The target is the flagellar basal-body rod protein FlgC from Buchnera aphidicola.

Target sequence: MNSLLDSFDIAASSLIAQSELKRINIKNLAYSESLIKKNNGSYEPYTPETAIVKFLPINKNEKNIGGIYIEKIIQKKKPINFIYQPNNVLANKKGYIPNNNTTPLNETIKNIDISLQYKMSVEILKTIKNLILKTLSLYEN

Starting minibinder sequence: SRIKKILQEAQVSLINTIDILIEADDDFDDDDEDEESEEEVEEKLEAAFIVGRENLEKIIKLIEELKKEKKEEE

Co-folded model of the target and the binder:
Amino acid sequence: MNSLLDSFDIAASSLIAQSELKRINIKNLAYSESLIKKNNGSYEPYTPETAIVKFLPINKNEKNIGGIYIEKIIQKKKPINFIYQPNNVLANKKGYIPNNNTTPLNETIKNIDISLQYKMSVEILKTIKNLILKTLSLYEN
Amino acid sequence: SRIKKILQEAQVSLINTIDILIEADDDFDDDDEDEESEEEVEEKLEAAFIVGRENLEKIIKLIEELKKEKKEEE
């Protein structure tokens, strides 16, 4: 009889984590082509944030049932490539600027996946809401 | 009866917290730059989760109490 509570815990915890993942993805998209000034005056590409997501067990008797949570947010360094943009004010003497090979397409694909998982969590919560509304009407008499 | 009134109040509260959780994405998409900070949104969602979970537990317990009372009367 705890399956309803488990469903709520899974959907709500996952929705909270997915909301945070969406904010990280939006930040990565906003800065995807930005250059960050280093202390020595040179520039490097923005390093996207990556969330480390862990399984949140809800029912210890059924180890496959649970939600998710964000353990930490990291920035993984990637090899820097250089692209030719001689008209860019930040270009070096040879006309090159640094690029991290992160593309808006990769962040857009992540956004689609996050949005789909978010919608699934929302549908679970809507189902719970509808069940509560129906039982509420039964007890009003 | 007092049990039915408590059950109804918990159900209304749970519905309100579910609405808060569901509507969080819309708040991000529709508003200008004046919307709540990321920390304020996170706190609001975590509070809705905590309150919602507590009310759902209460609902489950009260329904089981009503089932026991029905069996004892029959």
């Amino acid at each position: 009889m705890n399956s309803l509570l488990d469903s709520f815990d899974i959907a709500a915890s996952s929705l909270i984590a997915q909301s945070e993942l969406k904010r990280i993805n939006i930040k990565n998209l906003a800065y995807s082509e930005s250059l960050i000034k280093k202390n020595n005056g040179s520039y490097e590409p923005y390093t996207p944030e990556t969330a480390i997501v862990k399984f949140l067990p809800i029912n210890k008797n059924e180890k496959n049932i649970g939600g998710i949570y964000i353990e930490k947010i990291i920035q993984k360094k990637k090899p820097i490539n250089f692209i030719y943009q001689p008209n860019n004010v930040l270009a070096n003497k040879k006309g090159y600027i640094p690029n991290n090979n992160t593309t808006p397409l990769n962040e857009t694909i992540k956004n689609i996946d996050i949005s789909l998982q978010y919608k699934m969590s929302v549908e679970i919560l809507k189902t719970i809401k509808n069940l509560i509304l129906k039982t509420l009407s039964l007890y009003e008499n | 009866s007092r049990i039915k009134k408590i059950l109804q109040e918990a159900q209304v509260s749970l519905i309100n917290t579910i609405d808060i959780l569901i509507e969080a994405d819309d708040d991000f998409d529709d508003d200008d730059e004046d919307e709540e900070s990321e920390e304020e949104v996170e706190e609001k969602l975590e509070a809705a989760f905590i309150v919602g979970r507590e009310n759902l537990e209460k609902i489950i317990k009260l329904i089981e109490e009503l089932k026991k009372e029905k069996k004892e009367e029959e």

Every structure and every verdict on binding here comes from a computed prediction of the interface, not from a measurement.

What happens when the starting design, our template, receives K4V+I18H in helix 1? Predicted affinity is much lower. Binder K4 only grazes target Y139, but binder I18 rests against target L125, I128 and K129. The variant cannot be placed reliably on the target. A polar histidine in that largely hydrophobic patch is the likelier culprit, although the trial does not separate the substitutions.

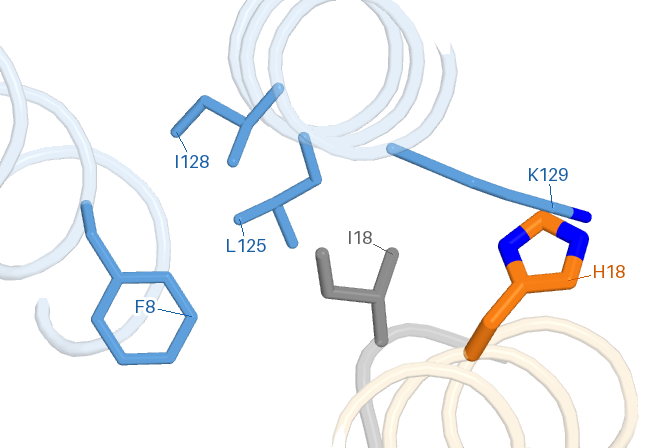
Binder I18H laid onto the template's pose, with the old side chain gray, the new one orange and target F8, L125, I128 and K129 blue. Each close-up shows one of several predicted models, with close polar atoms joined by dashes; the text goes by what most predictions agree on, which may be fewer bonds.

How does the template respond to F28P+E64M, one substitution in each helix? The pair is predicted to be deleterious. Binder F28 and E64 only brush target R23 and M1, respectively, and neither replacement holds a steady contact. Proline may disturb helix 1, where binder I18 loses touch with target I128.

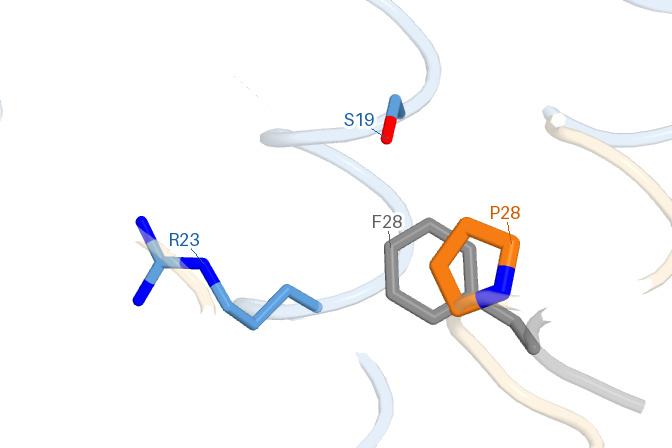
Binder F28P beside target S19 and R23.

What if two binder leucines turn polar, with L14H+L45T? This is predicted to be strongly deleterious. In the template, L14 on helix 1 meets target F8 and I132, while L45 on helix 2 meets target I16. No dependable pose emerges for the variant, plausibly because both helices give up hydrophobic surface.

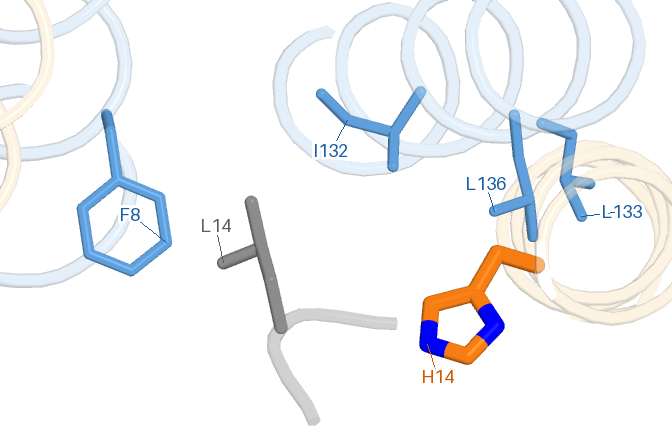
Binder L14H laid onto the template's pose, near target F8, I132, L133 and L136.

And if two glutamates in helix 2 become isoleucines, with E42I+E57I? Predicted affinity is higher. Binder E42 sits close to the like charge of target E20, whereas I42 packs against that residue, presumably relieving repulsion. Binder I57 keeps the contact with target L5 and offers it a more hydrophobic partner, and binder E46 gains target I16. Either substitution could be responsible, and both enter the template.

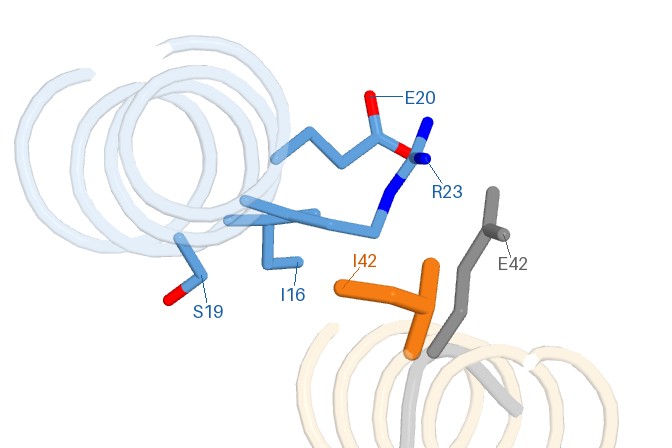
Binder E42I with target I16, S19, E20 and R23.

What should we expect from I18L+L45Y? Predicted affinity is lower than the new template's. Binder L18 keeps target L125 and K129 but trades I128 for F8, while binder Y45 retains target I16 and adds S19. Further along the interface, binder Q8 and Q11 lose target L136 and I132, respectively. The new shapes may shift how the helices sit.

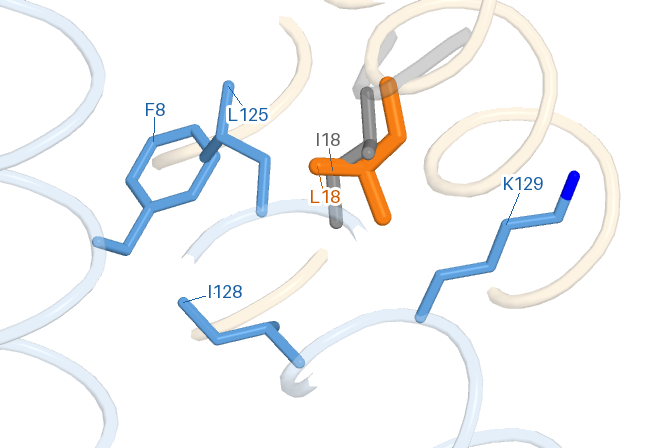
Binder I18L among target F8, L125, I128 and K129.

How do the same positions take polar side chains, I18S+L45E? The change is predicted to be deleterious. Binder S18 keeps only target K129, losing L125 and I128. Binder E45 leaves target I16 and hydrogen-bonds to target S19 and Y118, and the pose shifts. The new bonds apparently do not repay the lost hydrophobic packing.

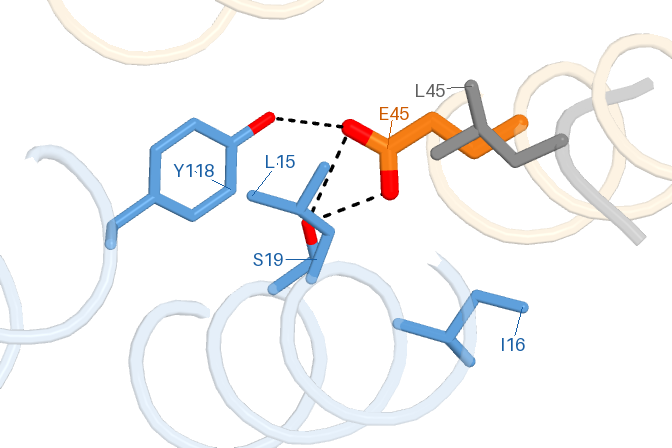
Binder L45E with target L15, I16, S19 and Y118.

Where does Q8Y+R53I take the design? To much lower predicted affinity. Binder Q8 on helix 1 lies against target L136. Binder R53 on helix 2 runs along target L5, F8 and I65 and forms a salt bridge with target D9. Isoleucine has neither arginine's reach nor its charge, a plausible cost, but the variant's pose is too uncertain to inspect.

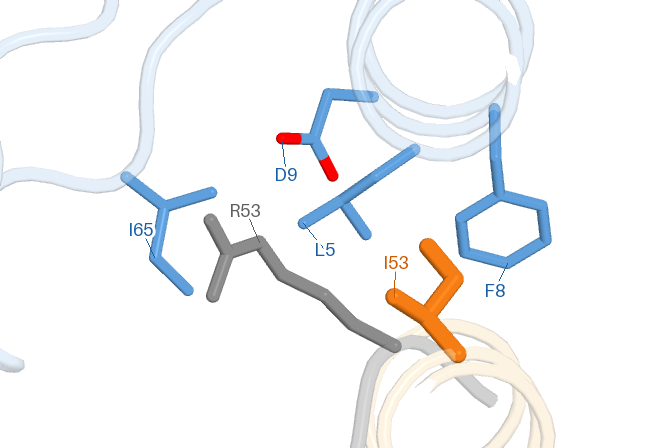
Binder R53I laid onto the template's pose, with target L5, F8, D9 and I65.

Suppose leucine returns to position 18 in different company, as I18L+E46A? The result is predicted to be neutral. Binder L18 again exchanges target I128 for F8, and A46 retains only a trace of the glutamate's contact with target I16. Unless the effects cancel, both are tolerated, which casts suspicion on L45Y in the earlier pairing.

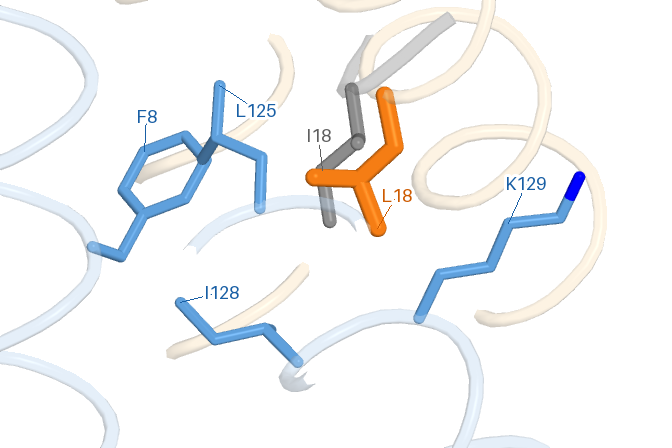
Binder I18L beside target F8, L125, I128 and K129.

What comes of D19S+I22L, about a turn apart on helix 1? Predicted affinity is far lower. Binder D19 forms a salt bridge with target K129, while S19 has no lasting partner. Binder I22 touches target V122, L125 and K126, and L22 lets go of L125. Binder Q8 and Q11 also lose packing. The missing charge pair, the altered branching or both could be to blame.

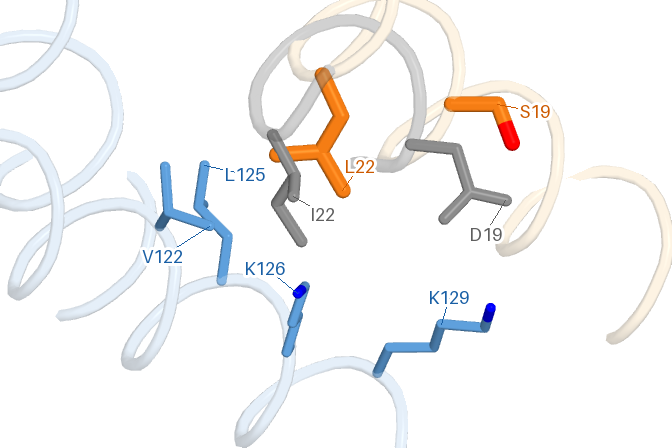
Binder I22L and D19S with target V122, L125, K126 and K129.

How does helix 2 fare with L45I+R53Y? The pair is predicted to be strongly deleterious. Binder L45 normally meets target I16, and binder R53 pairs with target D9, but the variant yields no trustworthy pose. Tyrosine cannot supply that salt bridge, and beta-branched isoleucine may fit differently from leucine.

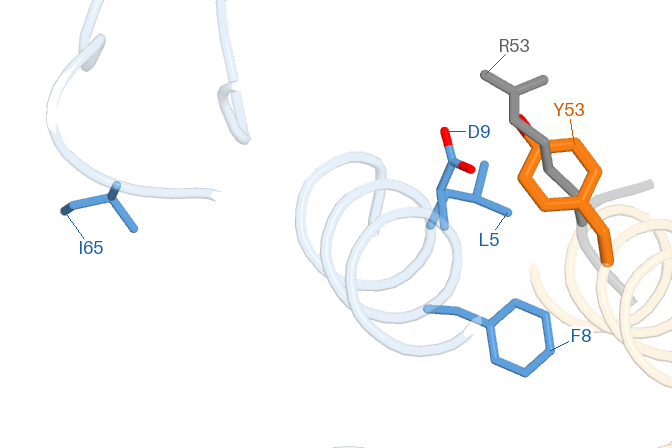
Binder R53Y with target L5, F8, D9 and I65.

Do two tyrosines, F28Y+I42Y, make a difference? Predicted affinity stays about the same. Binder Y28 reaches target R23, where F28 has no steady partner, and binder Y42 adds target I16 while keeping E20. Binder E46 loses I16, however, so some of the packing may simply change hands.

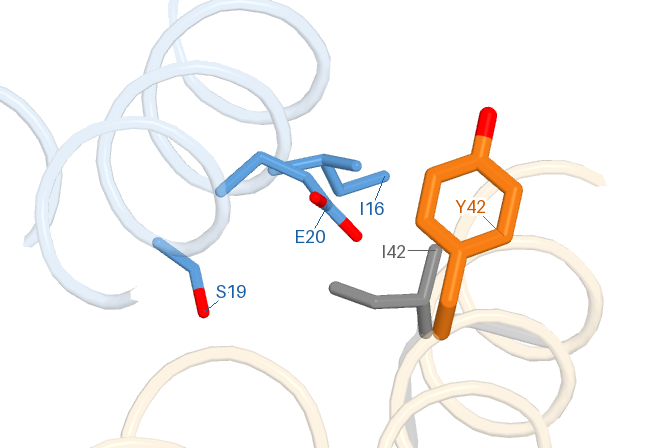
Binder I42Y near target I16, S19 and E20.

What about L14G+R53H? Predicted affinity is much lower. Glycine removes the binder side chain that meets target F8 and I132, and it tends to destabilize helices. Histidine is shorter than arginine and mostly uncharged, so it is probably a poor partner for target D9. With no reliable pose for the variant, both explanations remain inferences.

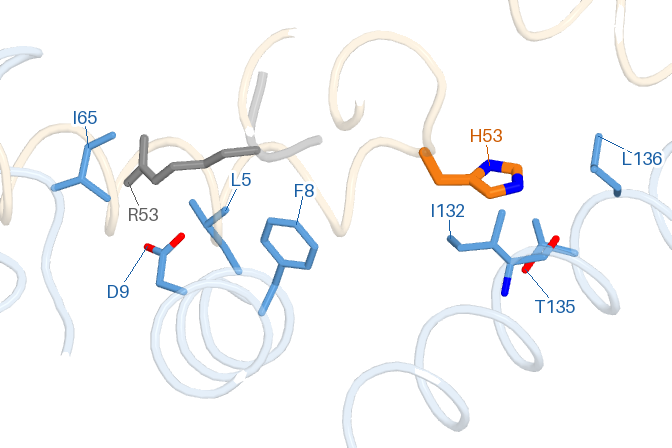
Binder R53H laid onto the template's pose, with target residues including L5, F8, D9 and I65.

What if those leucines at 14 and 45 change but stay hydrophobic, with L14F+L45M? This trial is predicted to be neutral. Binder F14 keeps target F8 and I132 and adds I128, while binder M45 keeps target I16 and adds L15. The contrast with L14H+L45T suggests that nonpolar character matters here, though the extra contacts bring no evident gain.

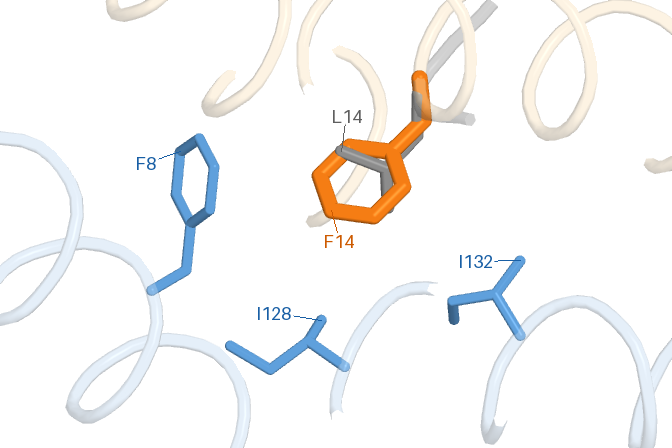
Binder L14F with target F8, I128 and I132.

How does F49Y+I63V in helix 2 compare with the template? Predicted affinity is essentially unchanged. Binder Y49 still covers target F8, D9, A12 and I16, gaining a hydrogen bond to D9 while losing S13 and I65, perhaps an even exchange. Binder I63 only skims target T135 and Y139, so little seems lost when valine falls out of contact.

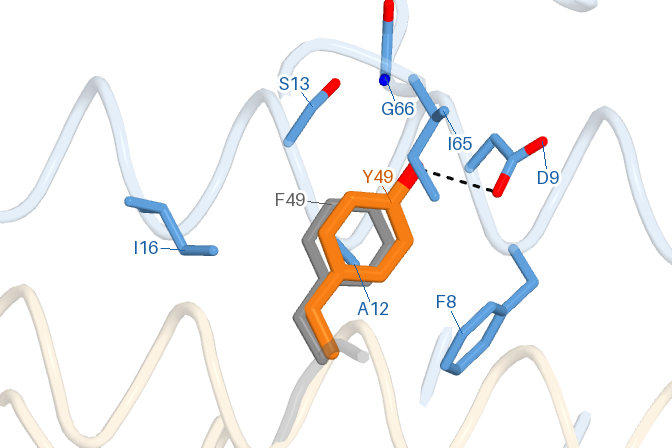
Binder F49Y with target F8, D9, A12, S13, I16 and I65.

What does swapping leucine and phenylalanine along helix 1, L7F+F28L, do? The swap is predicted to be neutral. Binder position 7 moves from target Y139 to L136, and binder L28 finds target S19, where F28 has no stable contact. These outlying positions appear to accept either hydrophobic shape.

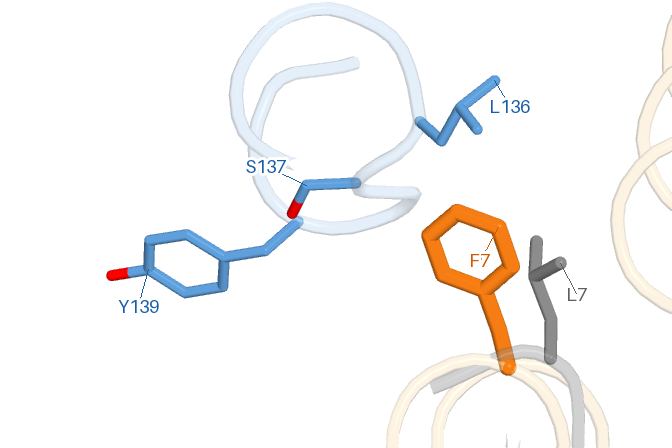
Binder L7F near target L136, S137 and Y139.

What follows from two large rings on helix 2, I42W+L45Y? Predicted affinity is lower. Binder W42 keeps target E20 and adds I16, binder Y45 stays on I16, and binder E46 loses it. Crowding around that target residue is one possible reading. Since a ring at 42 appears in a neutral trial and L45Y in another deleterious one, position 45 is the stronger suspect.

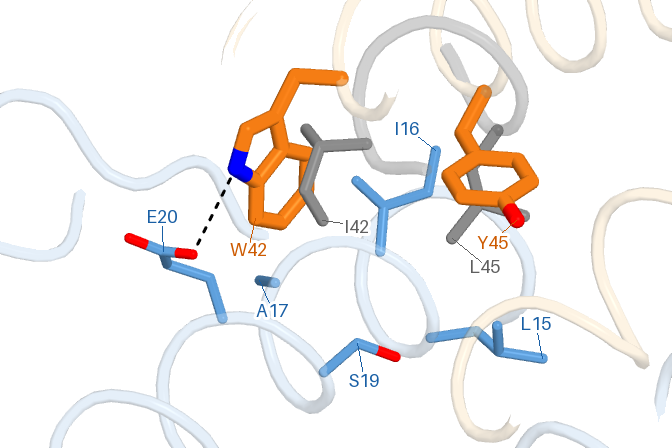
Binder I42W and L45Y with target L15, I16, A17, S19 and E20.

Which way does L45F+I57T move the design? It is predicted to be strongly deleterious. Binder F45 keeps target I16 and adds S19, but binder T57 hardly reaches target L5, which I57 packs against, and binder F49 loses target S13. Weaker hydrophobic cover of L5 may compound an awkward ring at 45.

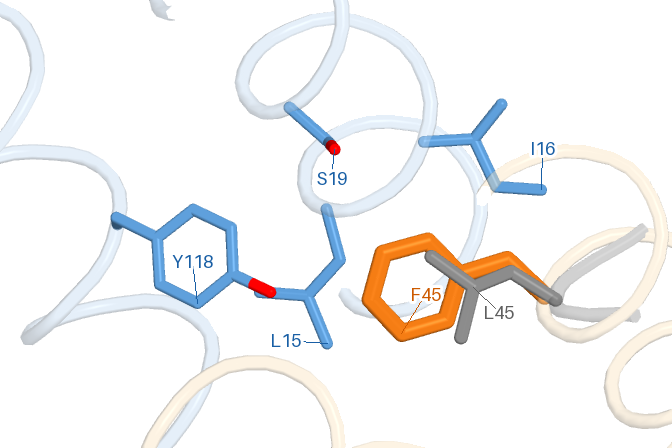
Binder L45F with target L15, I16, S19 and Y118.

What happens when an acidic residue changes on each helix, with D25E+E38L? The pair is predicted to be beneficial. Binder E25 gives up the aspartate's salt bridge to target K22 and backbone hydrogen bond to target Y118, and lies against Y118 and V122. Binder L38 gives up a salt bridge to target R23 and packs against target K22, R23 and I26. Binder F28 gains target S19, K22 and I114, although binder L14 loses target F8. Broader packing, perhaps along the nonpolar stems of lysine and arginine, seems to outweigh the lost charge pairs. Neither substitution is tested alone, and both enter the template.

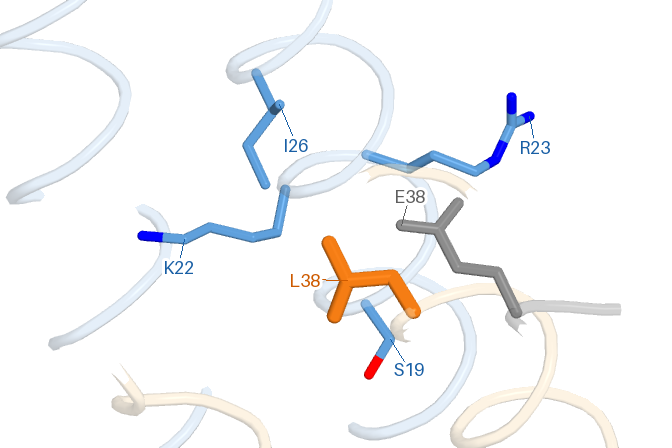
Binder E38L with target S19, K22, R23 and I26.

This template, carrying D25E+E38L+E42I+E57I, is the best design overall, with a confidently modelled interface and much higher predicted affinity than the start.

Final sequence: SRIKKILQEAQVSLINTIDILIEAEDDFDDDDEDEESLEEVIEKLEAAFIVGRENLIKIIKLIEELKKEKKEEE

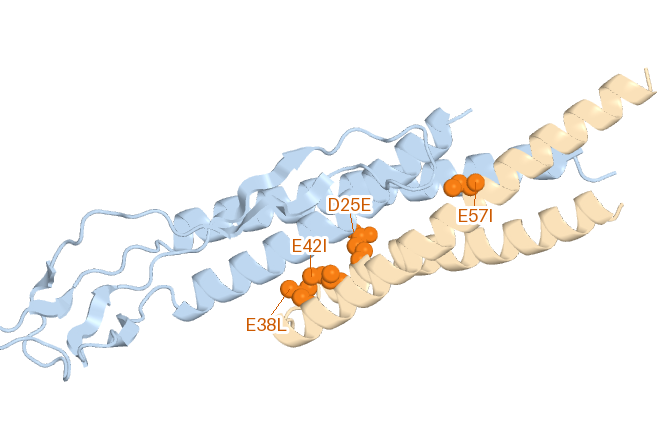
The whole final complex, with the target pale blue, the binder pale orange and the side chains that differ from the start as orange spheres.

So what does FlgC want from a binder? The predictions favor a broad hydrophobic face across both helices, although paired substitutions leave each position's share uncertain. On helix 1, binder L14, I18, L21 and I22 cover target V122, L125 and I132, with phenylalanine apparently tolerated at 14 and leucine at 18. On helix 2, the favored choices are leucine or methionine at 45 against target I16, an aromatic ring at 49 over target F8 and A12, and nonpolar side chains at 56 and 57 against target L5. An uncharged residue at binder 42 suits the neighborhood of target E20, and binder L38 together with E25 extends the packing around target I26 and V122.

The predictions also favor keeping binder D19 opposite target K129 and binder R53 opposite target D9, whereas the original salt bridges from binder 25 and 38 appear dispensable. They argue against polar residues or glycine in the hydrophobic face, aromatic rings at binder 45 and proline at 28, and they advise caution even with isoleucine and leucine exchanges at 22 and 45.